The target was a peptidylprolyl isomerase from Hypocreales.

Target sequence: MGVTKTTHTAGNGAQPSNGDTVTIEYTGYLKDPSKPNNKGDKFDSSVGRGDFVVKIGVGQVIKGWDEGVTKMKVGEKATLDISSDYGYGAKGFPGHIPPNSDLIFDVELKNVKK

Starting antibody Fv, with its heavy (HC) and light (LC) variable domains each numbered sequentially: VH: DVQLQESGPSLVKPSQTLSLTCSVTGDSVFNGLWSWIRKFPGNRLEYMGYVLSFHTRYYNPSLKSRISITRDTSKNQYYLDLNSVTTEDTATYYCANSHFDYWGQGTLVTVSA VL: DIVLTQSPATLSVTPGNSVSLSCRASQSVSNEFHWYQQKSHESPRLLIKAVSTLASGIPSRFSGSGSGTDFTLSINSVETEDFGMYFCQQINRYSITFGGGTKLEIK

Predicted structure:
């Protein structure tokens, strides 16, 4: 329950505080324990579409990002393993995110701006 | 209760870009899937597309090269841009929420020289 | 992509009688299948969600059924307020489409 961060590349830059603007490259998957690295269907990615820029820690993204990304440093690459209550919850979204979906995100924190 | 309201021009000339705004109250445009739908004069509905959290977008393939749906969380609004319009884009345009249980009133856009 | 074909295009009915409206999909669809009503000068209103679940505030004279490719909206004892357009909708990961509509009108 919640979010578990697994670091693949350590960062050495700034760590975001709540309200900071972050720049992130990401790929999101529905969690599927039967697949390698628990990565099921990909449902979204910034790769090829430009990095994602958002205020973090303030409810403008799913809770798993608000809690997971605020524990990262610029330059870090990590995987966020996010339970459904920290994602899109029991309702999900018609045709896109099934109800009660756990999520896996590969993320790279590229920049933080105050 | 969620409320949605469309706004924008009622008349657009051919080859221009049609730009509409949906203003949302009672929910955040970051929290959910936000749709554009249009109704043609013959009462045919066409689902145009949605914006979802992060970079997720869906565009009807028939509109894919011409359509863009974006949002602005500071204003709690989301937008439709439809490029290179023709008279065949004359329709009533609606915005709607994730589960289609709340719709705007609709705005008629006429494309005419 | 998935085409939804509604029949009949127009249905004339005397109030008090019951009717069924058909929607056929070009390929099998999931339970993400919905029905909408649209009266003159109004926005579409969700009637039935997930094939058979009444939306909030919808009278029990409306019901939905079906699976796969064949779906039905039934109105038991049509009232004068029921006249208007009816649309079916399917949603899947690759497309969201509406049927062509059925006009329900007074006989």
């Amino acid at each position: 329950m919640g979010v578990t961060k697994t670091t693949h590349t350590a960062g050495n830059g700034a760590q975001p505080s709540n309200g900071d603007t972050v720049t992130i490259e990401y790929t999101g998957y529905l969690k599927d324990p039967s697949k390698p690295n628990n990565k099921g269907d990909k449902f979204d990615s910034s790769v090829g579409r430009g990095d994602f820029v958002v205020k973090i820690g303030v409810g403008q993204v799913i809770k798993g990002w608000d809690e997971g990304v605020t524990k990262m440093k610029v330059g870090e690459k990590a995987t966020l393993d996010i339970s459904s209550d920290y994602g899109y919850g029991a309702k999900g979204f018609p045709g896109h995110i099934p109800p009660n979906s756990d999520l896996i995100f590969d993320v790279e924190l590229k920049n933080v701006k105050k | 209760d969620v409320q949605l309201q469309e706004s924008g021009p009622s008349l657009v000339k051919p080859s221009q870009t049609l730009s509409l705004t949906c203003s949302v109250t009672g929910d955040s445009v970051f929290n959910g899937l936000w749709s554009w739908i249009r109704k043609f004069p013959g009462n045919r509905l066409e689902y145009m597309g949605y914006v979802l959290s992060f970079h997720t977008r869906y565009y009807n393939p028939s509109l894919k090269s011409r359509i863009s749906i974006t949002r602005d969380t500071s204003k709690n609004q989301y937008y439709l841009d439809l490029n290179s319009v023709t008279t065949e884009d004359t329709a009533t345009y609606y915005c709607a929420n994730s589960h289609f249980d709340y719709w705007g009133q609709g705005t008629l856009v006429t494309v005419s020289a | 992509d998935i085409v939804l074909t509604q029949s009949p295009a127009t249905l004339s009915v005397t109030p008090g009688n019951s009717v069924s409206l058909s929607c056929r999909a070009s390929q099998s669809v999931s339970n993400e299948f919905h029905w909408y009503q649209q009266k003159s000068h109004e926005s579409p209103r969700l009637l039935i969600k997930a094939v058979s679940t009444l939306a909030s505030g919808i009278p029990s004279r409306f019901s939905g059924s079906g699976s796969g490719t064949d779906f039905t909206l039934s109105i038991n004892s049509v009232e004068t307020e029921d006249f208007g357009m009816y649309f079916c909708q399917q949603i899947n990961r690759y497309s969201i489409t509406f049927g062509g509509g059925t006009k329900l009108e007074i006989k």

All structures and binding effects described here were computational predictions, with no experimental measurement behind them.

Step 1 made the mutations HC p.Tyr50Ser + p.Phe54Leu. HC Tyr50 had grazed target His96, while HC Phe54, in CDR-H2, had sat in a pocket lined by target Tyr26, Phe52, Trp65 and Phe105. On evaluation, this binder was predicted to bind more weakly than the starting design. It could not be placed reliably on the target. Leucine may have filled the aromatic pocket poorly, but the two effects were not separable.

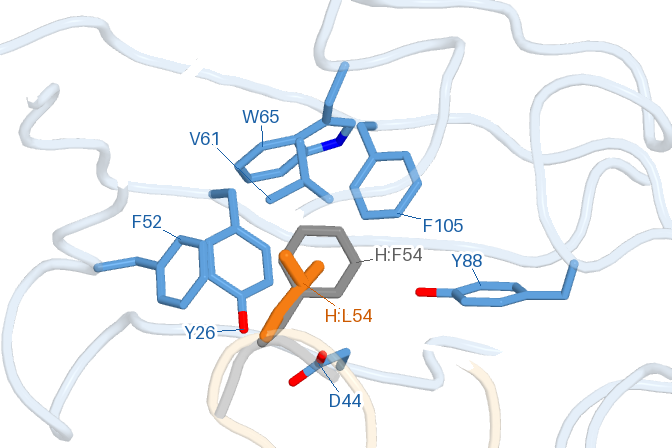
HC p.Phe54Leu near target Tyr26, Phe52 and Trp65, with the old side chain gray, the new one orange and target residues blue. Dashes in these pictures mark polar contacts in a single prediction; only those that persist from model to model count as bonds in the text.

Step 2 introduced HC p.Thr56Phe + p.Ser98Asp. HC Thr56 had hydrogen-bonded to target Asp44 through both backbone and side chain, and HC Ser98 had rested against target Phe93. The modelled interface was plausibly far less stable. No dependable pose emerged. Losing the hydroxyl beside the aspartate, or putting a charge against an aromatic ring, could each have been costly.

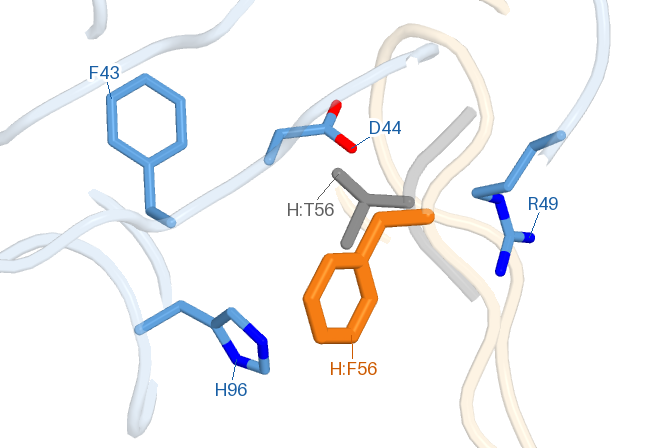
HC p.Thr56Phe with target Phe43, Asp44, Arg49 and His96.

Step 3 combined HC p.Phe54Ser + LC p.Arg93Tyr. HC Phe54 had occupied the aromatic pocket, and LC Arg93 had formed a salt bridge with target Asp41 and a backbone hydrogen bond with target Gly95. Should the binder carry both, its affinity was expected to fall steeply. Its placement was uncertain. Serine would leave the pocket largely empty, and tyrosine could not form the salt bridge.

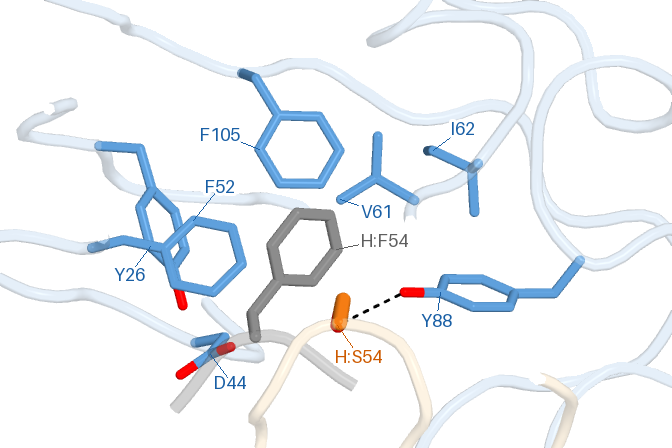
HC p.Phe54Ser with target Tyr26, Phe52, Ile62 and Phe105.

Step 4 tested HC p.Tyr50Pro + HC p.Phe54Tyr + LC p.Asn92Ser. Beyond the pocket contacts of HC Phe54, HC Tyr50 had brushed target His96 and LC Asn92 had brushed target Gly95. The variant was predicted to be less able to bind. Without a trustworthy pose, the cause stayed open, although proline might have distorted the strand leading into CDR-H2.

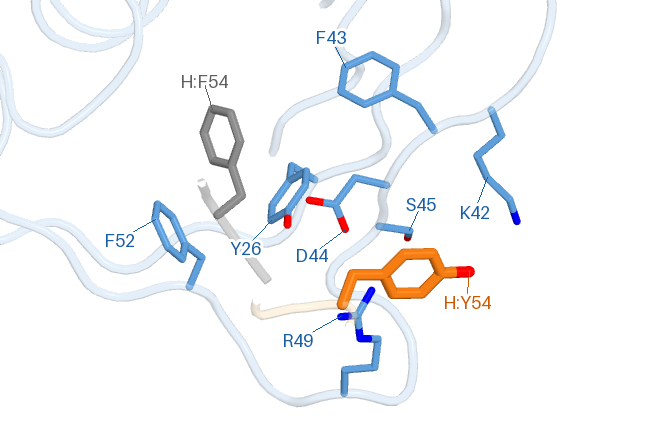
HC p.Phe54Tyr, with the variant laid onto the earlier design's pose, near target Tyr26, Asp44 and Phe52.

Step 5 returned to the starting design with HC p.His99Tyr + LC p.Asn92Ala. HC His99, in CDR-H3, had lain against target Lys91 and Pro94, and LC Asn92 had only skimmed target Gly95. According to the structural model, the pair increased binding, and it became the best design so far. HC Tyr99 kept the old contacts and added a hydrogen bond to the backbone of target Gly92. LC Ala92 stayed peripheral, while HC Tyr50 settled against target His96. The tyrosine's reach to the loop backbone was a likely contributor, though neither mutation was tested alone.

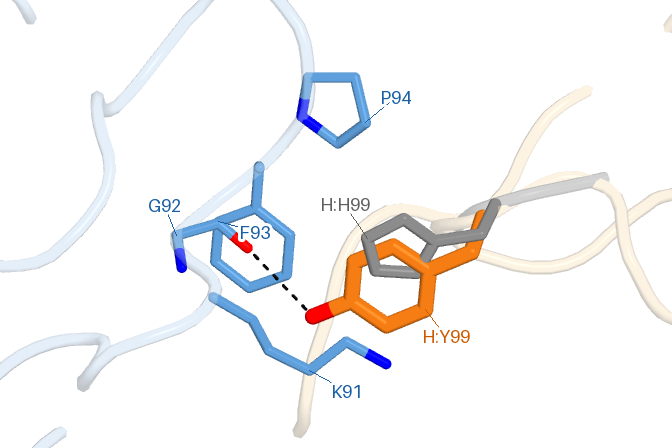
HC p.His99Tyr with target Lys91, Gly92, Phe93 and Pro94.

Step 6 made HC p.Leu33Val + p.Phe54His. HC Leu33 had touched target Phe93 and His96, and the pocket contacts of HC Phe54 now included target Val61 and Ile62. Where these were made, predicted affinity dropped sharply. The model gave no reliable pose. Histidine was perhaps too small and polar for the pocket, and valine may have fallen short of the target loop.

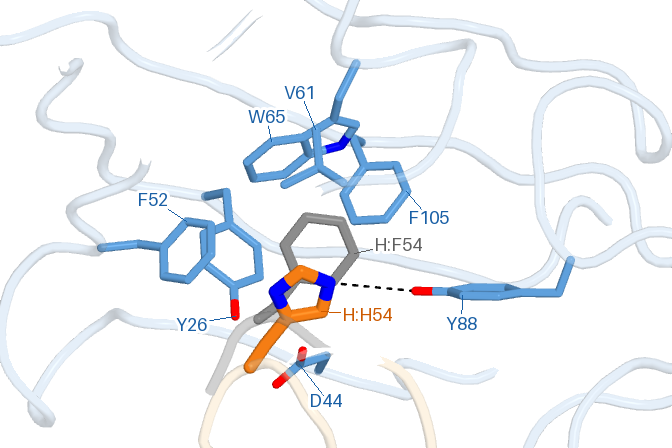
HC p.Phe54His with target Tyr26, Phe52, Val61 and Trp65.

Step 7 introduced HC p.Ser28Asn + HC p.Phe30Asn + LC p.Arg93Lys. HC Ser28 had made no lasting contact, HC Phe30 had covered target Val54, Gln60 and Val61, and LC Arg93 had held target Asp41 and Gly95. This binder was computed to bind more weakly than the best design so far. HC Asn28 grazed the target, HC Asn30 hydrogen-bonded to the backbone of target Gln60, and LC Lys93 leaned on target Gly95 without a salt bridge. HC His55 also lost its backbone bond to target Tyr26. The new polar contact apparently did not repay these losses and the reduced hydrophobic cover.

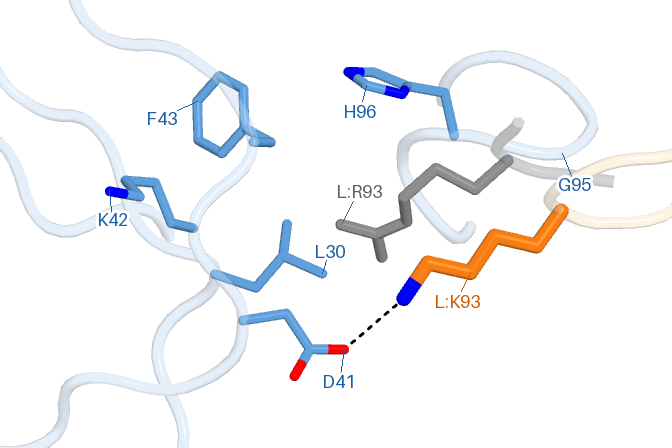
LC p.Arg93Lys with target Asp41, Gly95 and His96.

Step 8 paired HC p.Asn31Ile + LC p.Arg93Lys. HC Asn31 had just reached target Gly59, and LC Arg93 had again been bonded to target Asp41 and Gly95. The modelled interface was plausibly about as stable as before, and the pair was not retained. HC Ile31 met target Val61, while LC Lys93 kept only faint contacts and HC Phe30 left target Val54. Either the new hydrophobic contact offset the losses, or the salt bridge had contributed little.

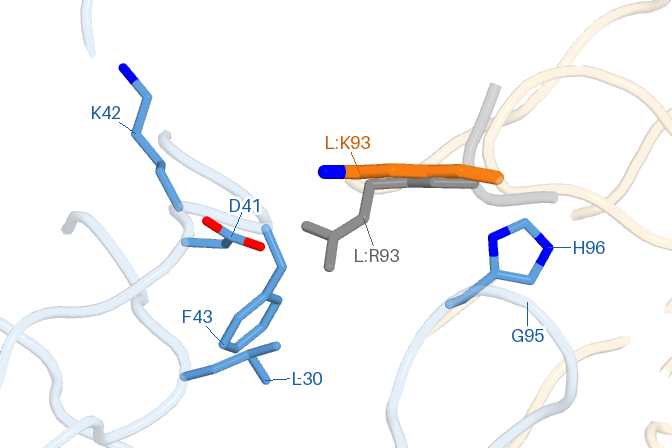
LC p.Arg93Lys with target Asp41, Lys42, Gly95 and His96.

Step 9 combined HC p.Phe30Leu + p.Leu52Phe + p.Phe54Tyr. HC Phe30 had lain over target Val54, Gln60 and Val61, HC Leu52 had touched target Phe93, and HC Phe54 had filled the pocket. Should the binder carry all three, its affinity was expected to rise greatly, and this became the best design so far.

HC Leu30 contacted target Phe52, and HC Phe52 spread across target Phe43, Asp44, Tyr88, Phe93, His96 and Ile97. HC Tyr54 stayed in the pocket, hydrogen-bonding to the backbone of target Ile62 and, through its own backbone, to target Asp44. HC His55 and Thr56 gained hydrogen bonds, although HC Ser53 lost its bond to target Tyr88. Broader aromatic packing and a partner for the buried hydroxyl probably both helped. Tyrosine at HC 54 was therefore unlikely to explain step 4 by itself.

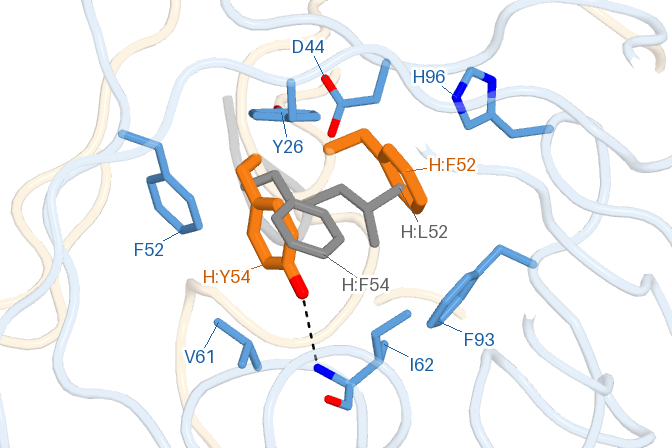
HC p.Phe54Tyr + p.Leu52Phe with target Tyr26, Asp44, Ile62, Phe93 and His96.

Step 10 tested HC p.Gly32Phe + HC p.Tyr99Phe + LC p.Arg93Asn. HC Gly32 had skimmed target Phe93, HC Tyr99 had lain along the target's Lys91 to Pro94 loop and bonded to Gly92, and LC Arg93 had by then kept only light contacts. The variant was predicted to be much less able to bind. No pose could be trusted. A ring in place of glycine may have crowded the interface, and HC Phe99 lacked the hydrogen-bonding hydroxyl.

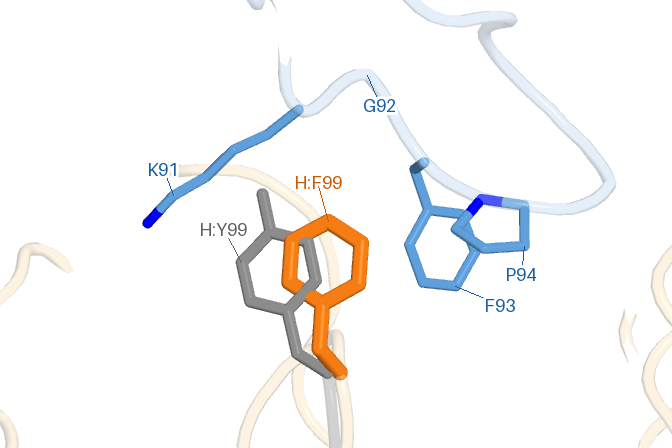
HC p.Tyr99Phe with target Lys91, Gly92, Phe93 and Pro94.

Step 11 made HC p.Leu30Phe + p.Tyr50Phe + p.Tyr99Leu. HC Leu30 had touched target Phe52, HC Tyr50 had hydrogen-bonded to target His96, and HC Tyr99 had gripped the loop around target Gly92. According to the structural model, the combination greatly decreased binding. HC Phe30 touched more of the target, but HC Phe50 lost contact and HC Leu99 reached only target Pro94. Giving up most of the hold on that loop was a plausible cause.

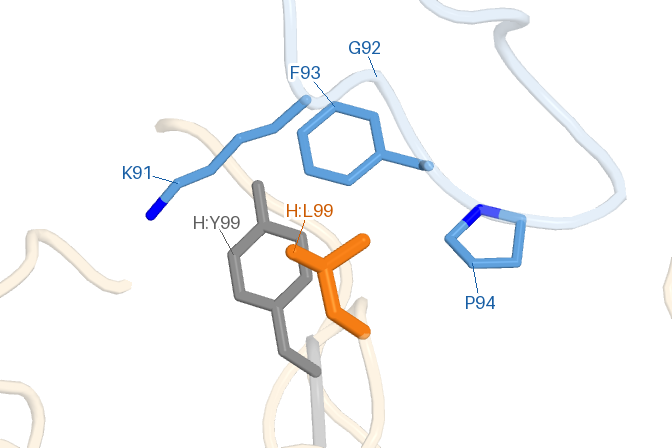
HC p.Tyr99Leu with target Lys91, Gly92, Phe93 and Pro94.

Step 12 introduced HC p.Tyr50Ser + p.Ser53Thr. HC Tyr50 had been bonded to target His96, and HC Ser53 had only brushed target Asp44 and Tyr88. Where these were made, predicted affinity climbed, giving a new best design so far. HC Thr53 nestled against target Phe43 and Asp44 and hydrogen-bonded to target Tyr88. HC Ser50 made no lasting contact, but HC Leu33, HC Tyr58 and LC Arg93 engaged target His96. HC Leu33 left target Phe93, and HC Phe52 left target Tyr88. Threonine's methyl may have added packing and steadied its hydroxyl, while the smaller serine perhaps made room around the histidine.

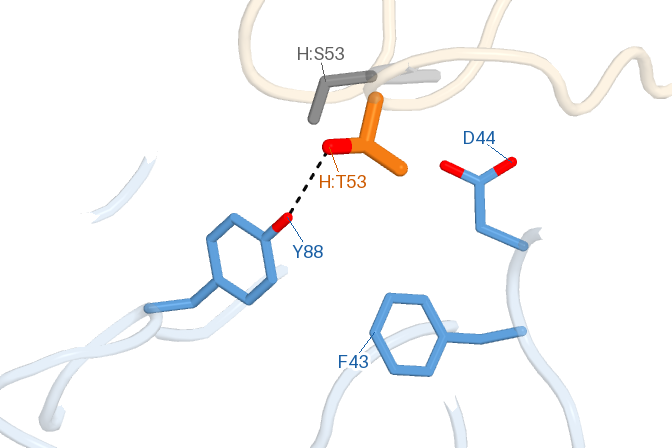
HC p.Ser53Thr with target Phe43, Asp44 and Tyr88.

Step 13 paired HC p.Leu30Gln + p.Gly32His. HC Leu30 had rested on target Phe52 and Gln60, and HC Gly32 had grazed target Phe93. This binder was computed to bind far more weakly than the best design so far. HC Gln30 kept only target Gln60, and HC His32 pressed against target Phe93. Despite some gains elsewhere, HC Phe52 left target His96 and HC Thr53 lost its packing. Added bulk may have displaced CDR-H2, and glutamine probably suited the hydrophobic patch poorly.

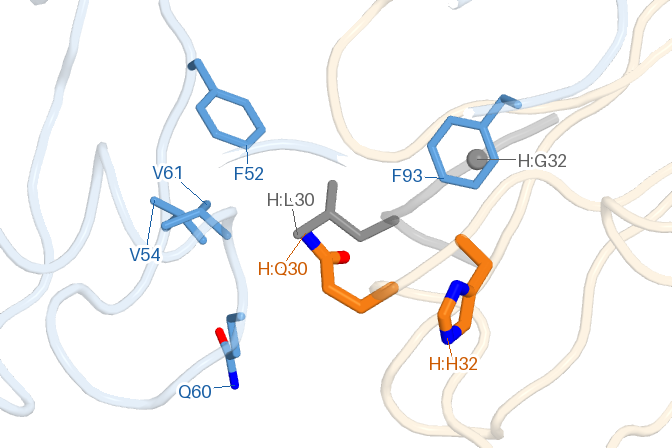
HC p.Leu30Gln + p.Gly32His with target Phe52, Gln60 and Phe93.

Step 14 combined HC p.Leu33Tyr + p.His55Asn + p.Tyr58Val. HC Leu33 and Tyr58 had flanked target His96. HC His55 had hydrogen-bonded to target Tyr26, Asp44, Arg49 and Gly50 and lain against target Ser46 and Phe52. The modelled interface was plausibly much less stable. HC Tyr33 added contacts with target Phe93 and Pro94, but HC Val58 scarcely reached the target. HC Asn55 kept backbone bonds and found target Ser45, yet lost target Tyr26, Gly50 and Phe52. HC Thr53 also lost its hold. An amide seemingly could not replace a ring that both packed and hydrogen-bonded.

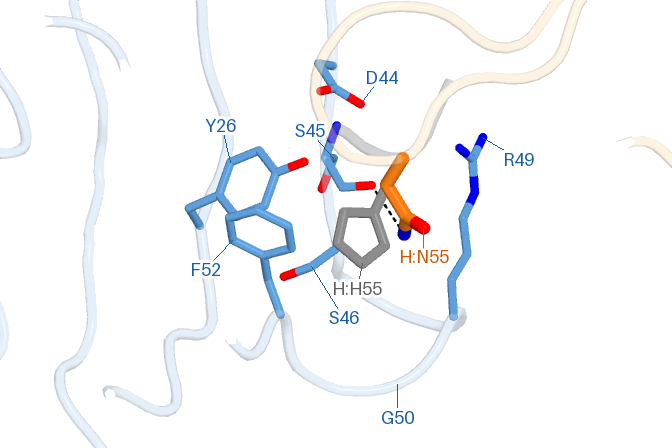
HC p.His55Asn with target Tyr26, Asp44, Ser45, Arg49, Gly50 and Phe52.

Step 15 tested HC p.Tyr99His + LC p.Arg93Lys. HC Tyr99 had been bonded to target Gly92, and LC Arg93 to target Gly95 and His96. Should the binder carry both, its affinity was expected to fall. HC His99 preserved the packing but not the hydrogen bond, and LC Lys93 exchanged its loop contacts for a salt bridge with target Asp41. That exposed charge pair apparently did not make up for the lost bonds, even with a new one from HC Tyr58 to target His96.

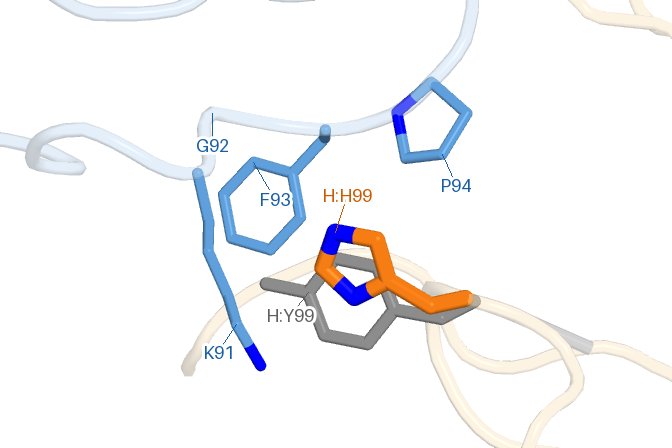
HC p.Tyr99His with target Lys91, Gly92, Phe93 and Pro94.

Step 16 made HC p.Asn31Ile + HC p.Thr53Asn + LC p.Arg93Lys. HC Asn31 had skimmed target Tyr88 and Phe93, HC Thr53 had engaged target Phe43, Asp44 and Tyr88, and LC Arg93 had held target Gly95 and His96. The variant was predicted to be less able to bind. HC Ile31 contacted target Val61, Tyr88 and Phe93, but HC Asn53 retained only target Tyr88 and LC Lys93 only its backbone bonds. The lost side-chain contacts probably outweighed the isoleucine's gains.

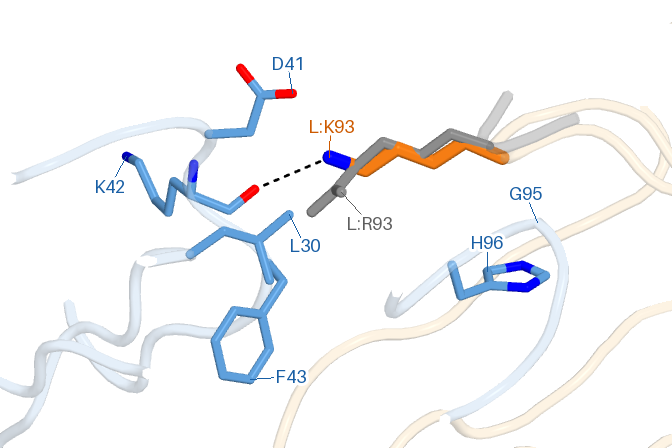
LC p.Arg93Lys with target Phe43, Gly95 and His96.

Step 17 introduced HC p.Phe52Leu + p.Tyr54Phe. HC Phe52 had touched target Phe43, Phe93, His96 and Ile97, and HC Tyr54 had filled the pocket with bonds to target Asp44 and Ile62. According to the structural model, these reversions greatly decreased binding. HC Leu52 lost target Phe43 and Ile97, HC Phe54 made neither bond, and HC Thr53 and His55 each lost a hydrogen bond. This supported the importance of the pair from step 9, without separating their shares.

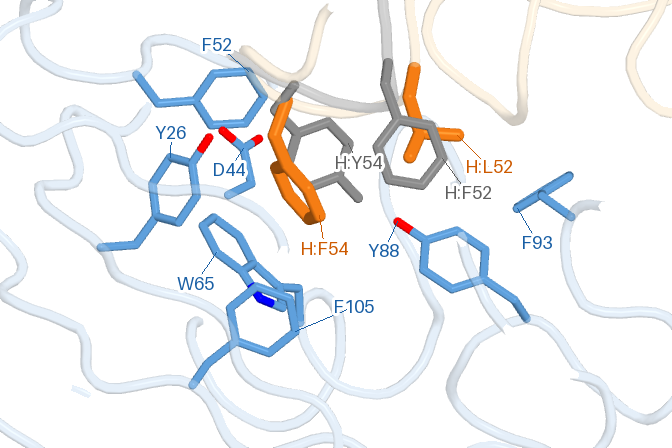
HC p.Tyr54Phe + p.Phe52Leu with target Tyr26, Asp44, Trp65 and Phe93.

The best design overall came from step 12 and carried HC p.Phe30Leu + p.Tyr50Ser + p.Leu52Phe + p.Ser53Thr + p.Phe54Tyr + p.His99Tyr, together with LC p.Asn92Ala. It was predicted to bind far better than the starting design, with a confidently modelled interface.

Final sequence: VH: DVQLQESGPSLVKPSQTLSLTCSVTGDSVLNGLWSWIRKFPGNRLEYMGSVFTYHTRYYNPSLKSRISITRDTSKNQYYLDLNSVTTEDTATYYCANSYFDYWGQGTLVTVSA VL: DIVLTQSPATLSVTPGNSVSLSCRASQSVSNEFHWYQQKSHESPRLLIKAVSTLASGIPSRFSGSGSGTDFTLSINSVETEDFGMYFCQQIARYSITFGGGTKLEIK

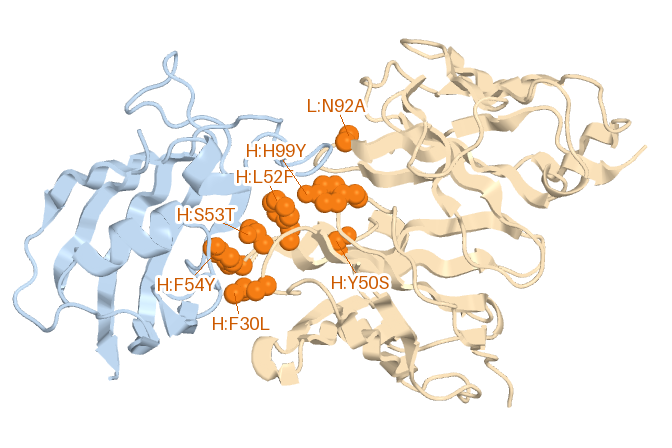
The final complex, with the target pale blue, the binder pale orange and side chains differing from the start as orange spheres.

The predictions favored an interface carried by CDR-H2. Tyrosine at HC 54 filled the target's aromatic pocket and reached the backbone of target Ile62, while phenylalanine at HC 52 spanned target Phe43, Phe93, His96 and Ile97. Around them, the preferred side chains both fitted closely and hydrogen-bonded: threonine at HC 53 for target Tyr88, histidine at HC 55 for target Tyr26 and Gly50, and threonine at HC 56 for target Asp44. The target's Lys91 to His96 loop was best held by tyrosine at HC 99 and arginine at LC 93, supported by HC Leu33 and Tyr58. The salt bridge to target Asp41 and a large residue at HC 50 appeared dispensable.

The predictions disfavored designs with smaller side chains at HC 54, polar amides at HC 30, rings in place of HC Gly32, a charge at HC 98 or no hydroxyl at HC 99. Because mutations always came in combination, each of these preferences remained an inference.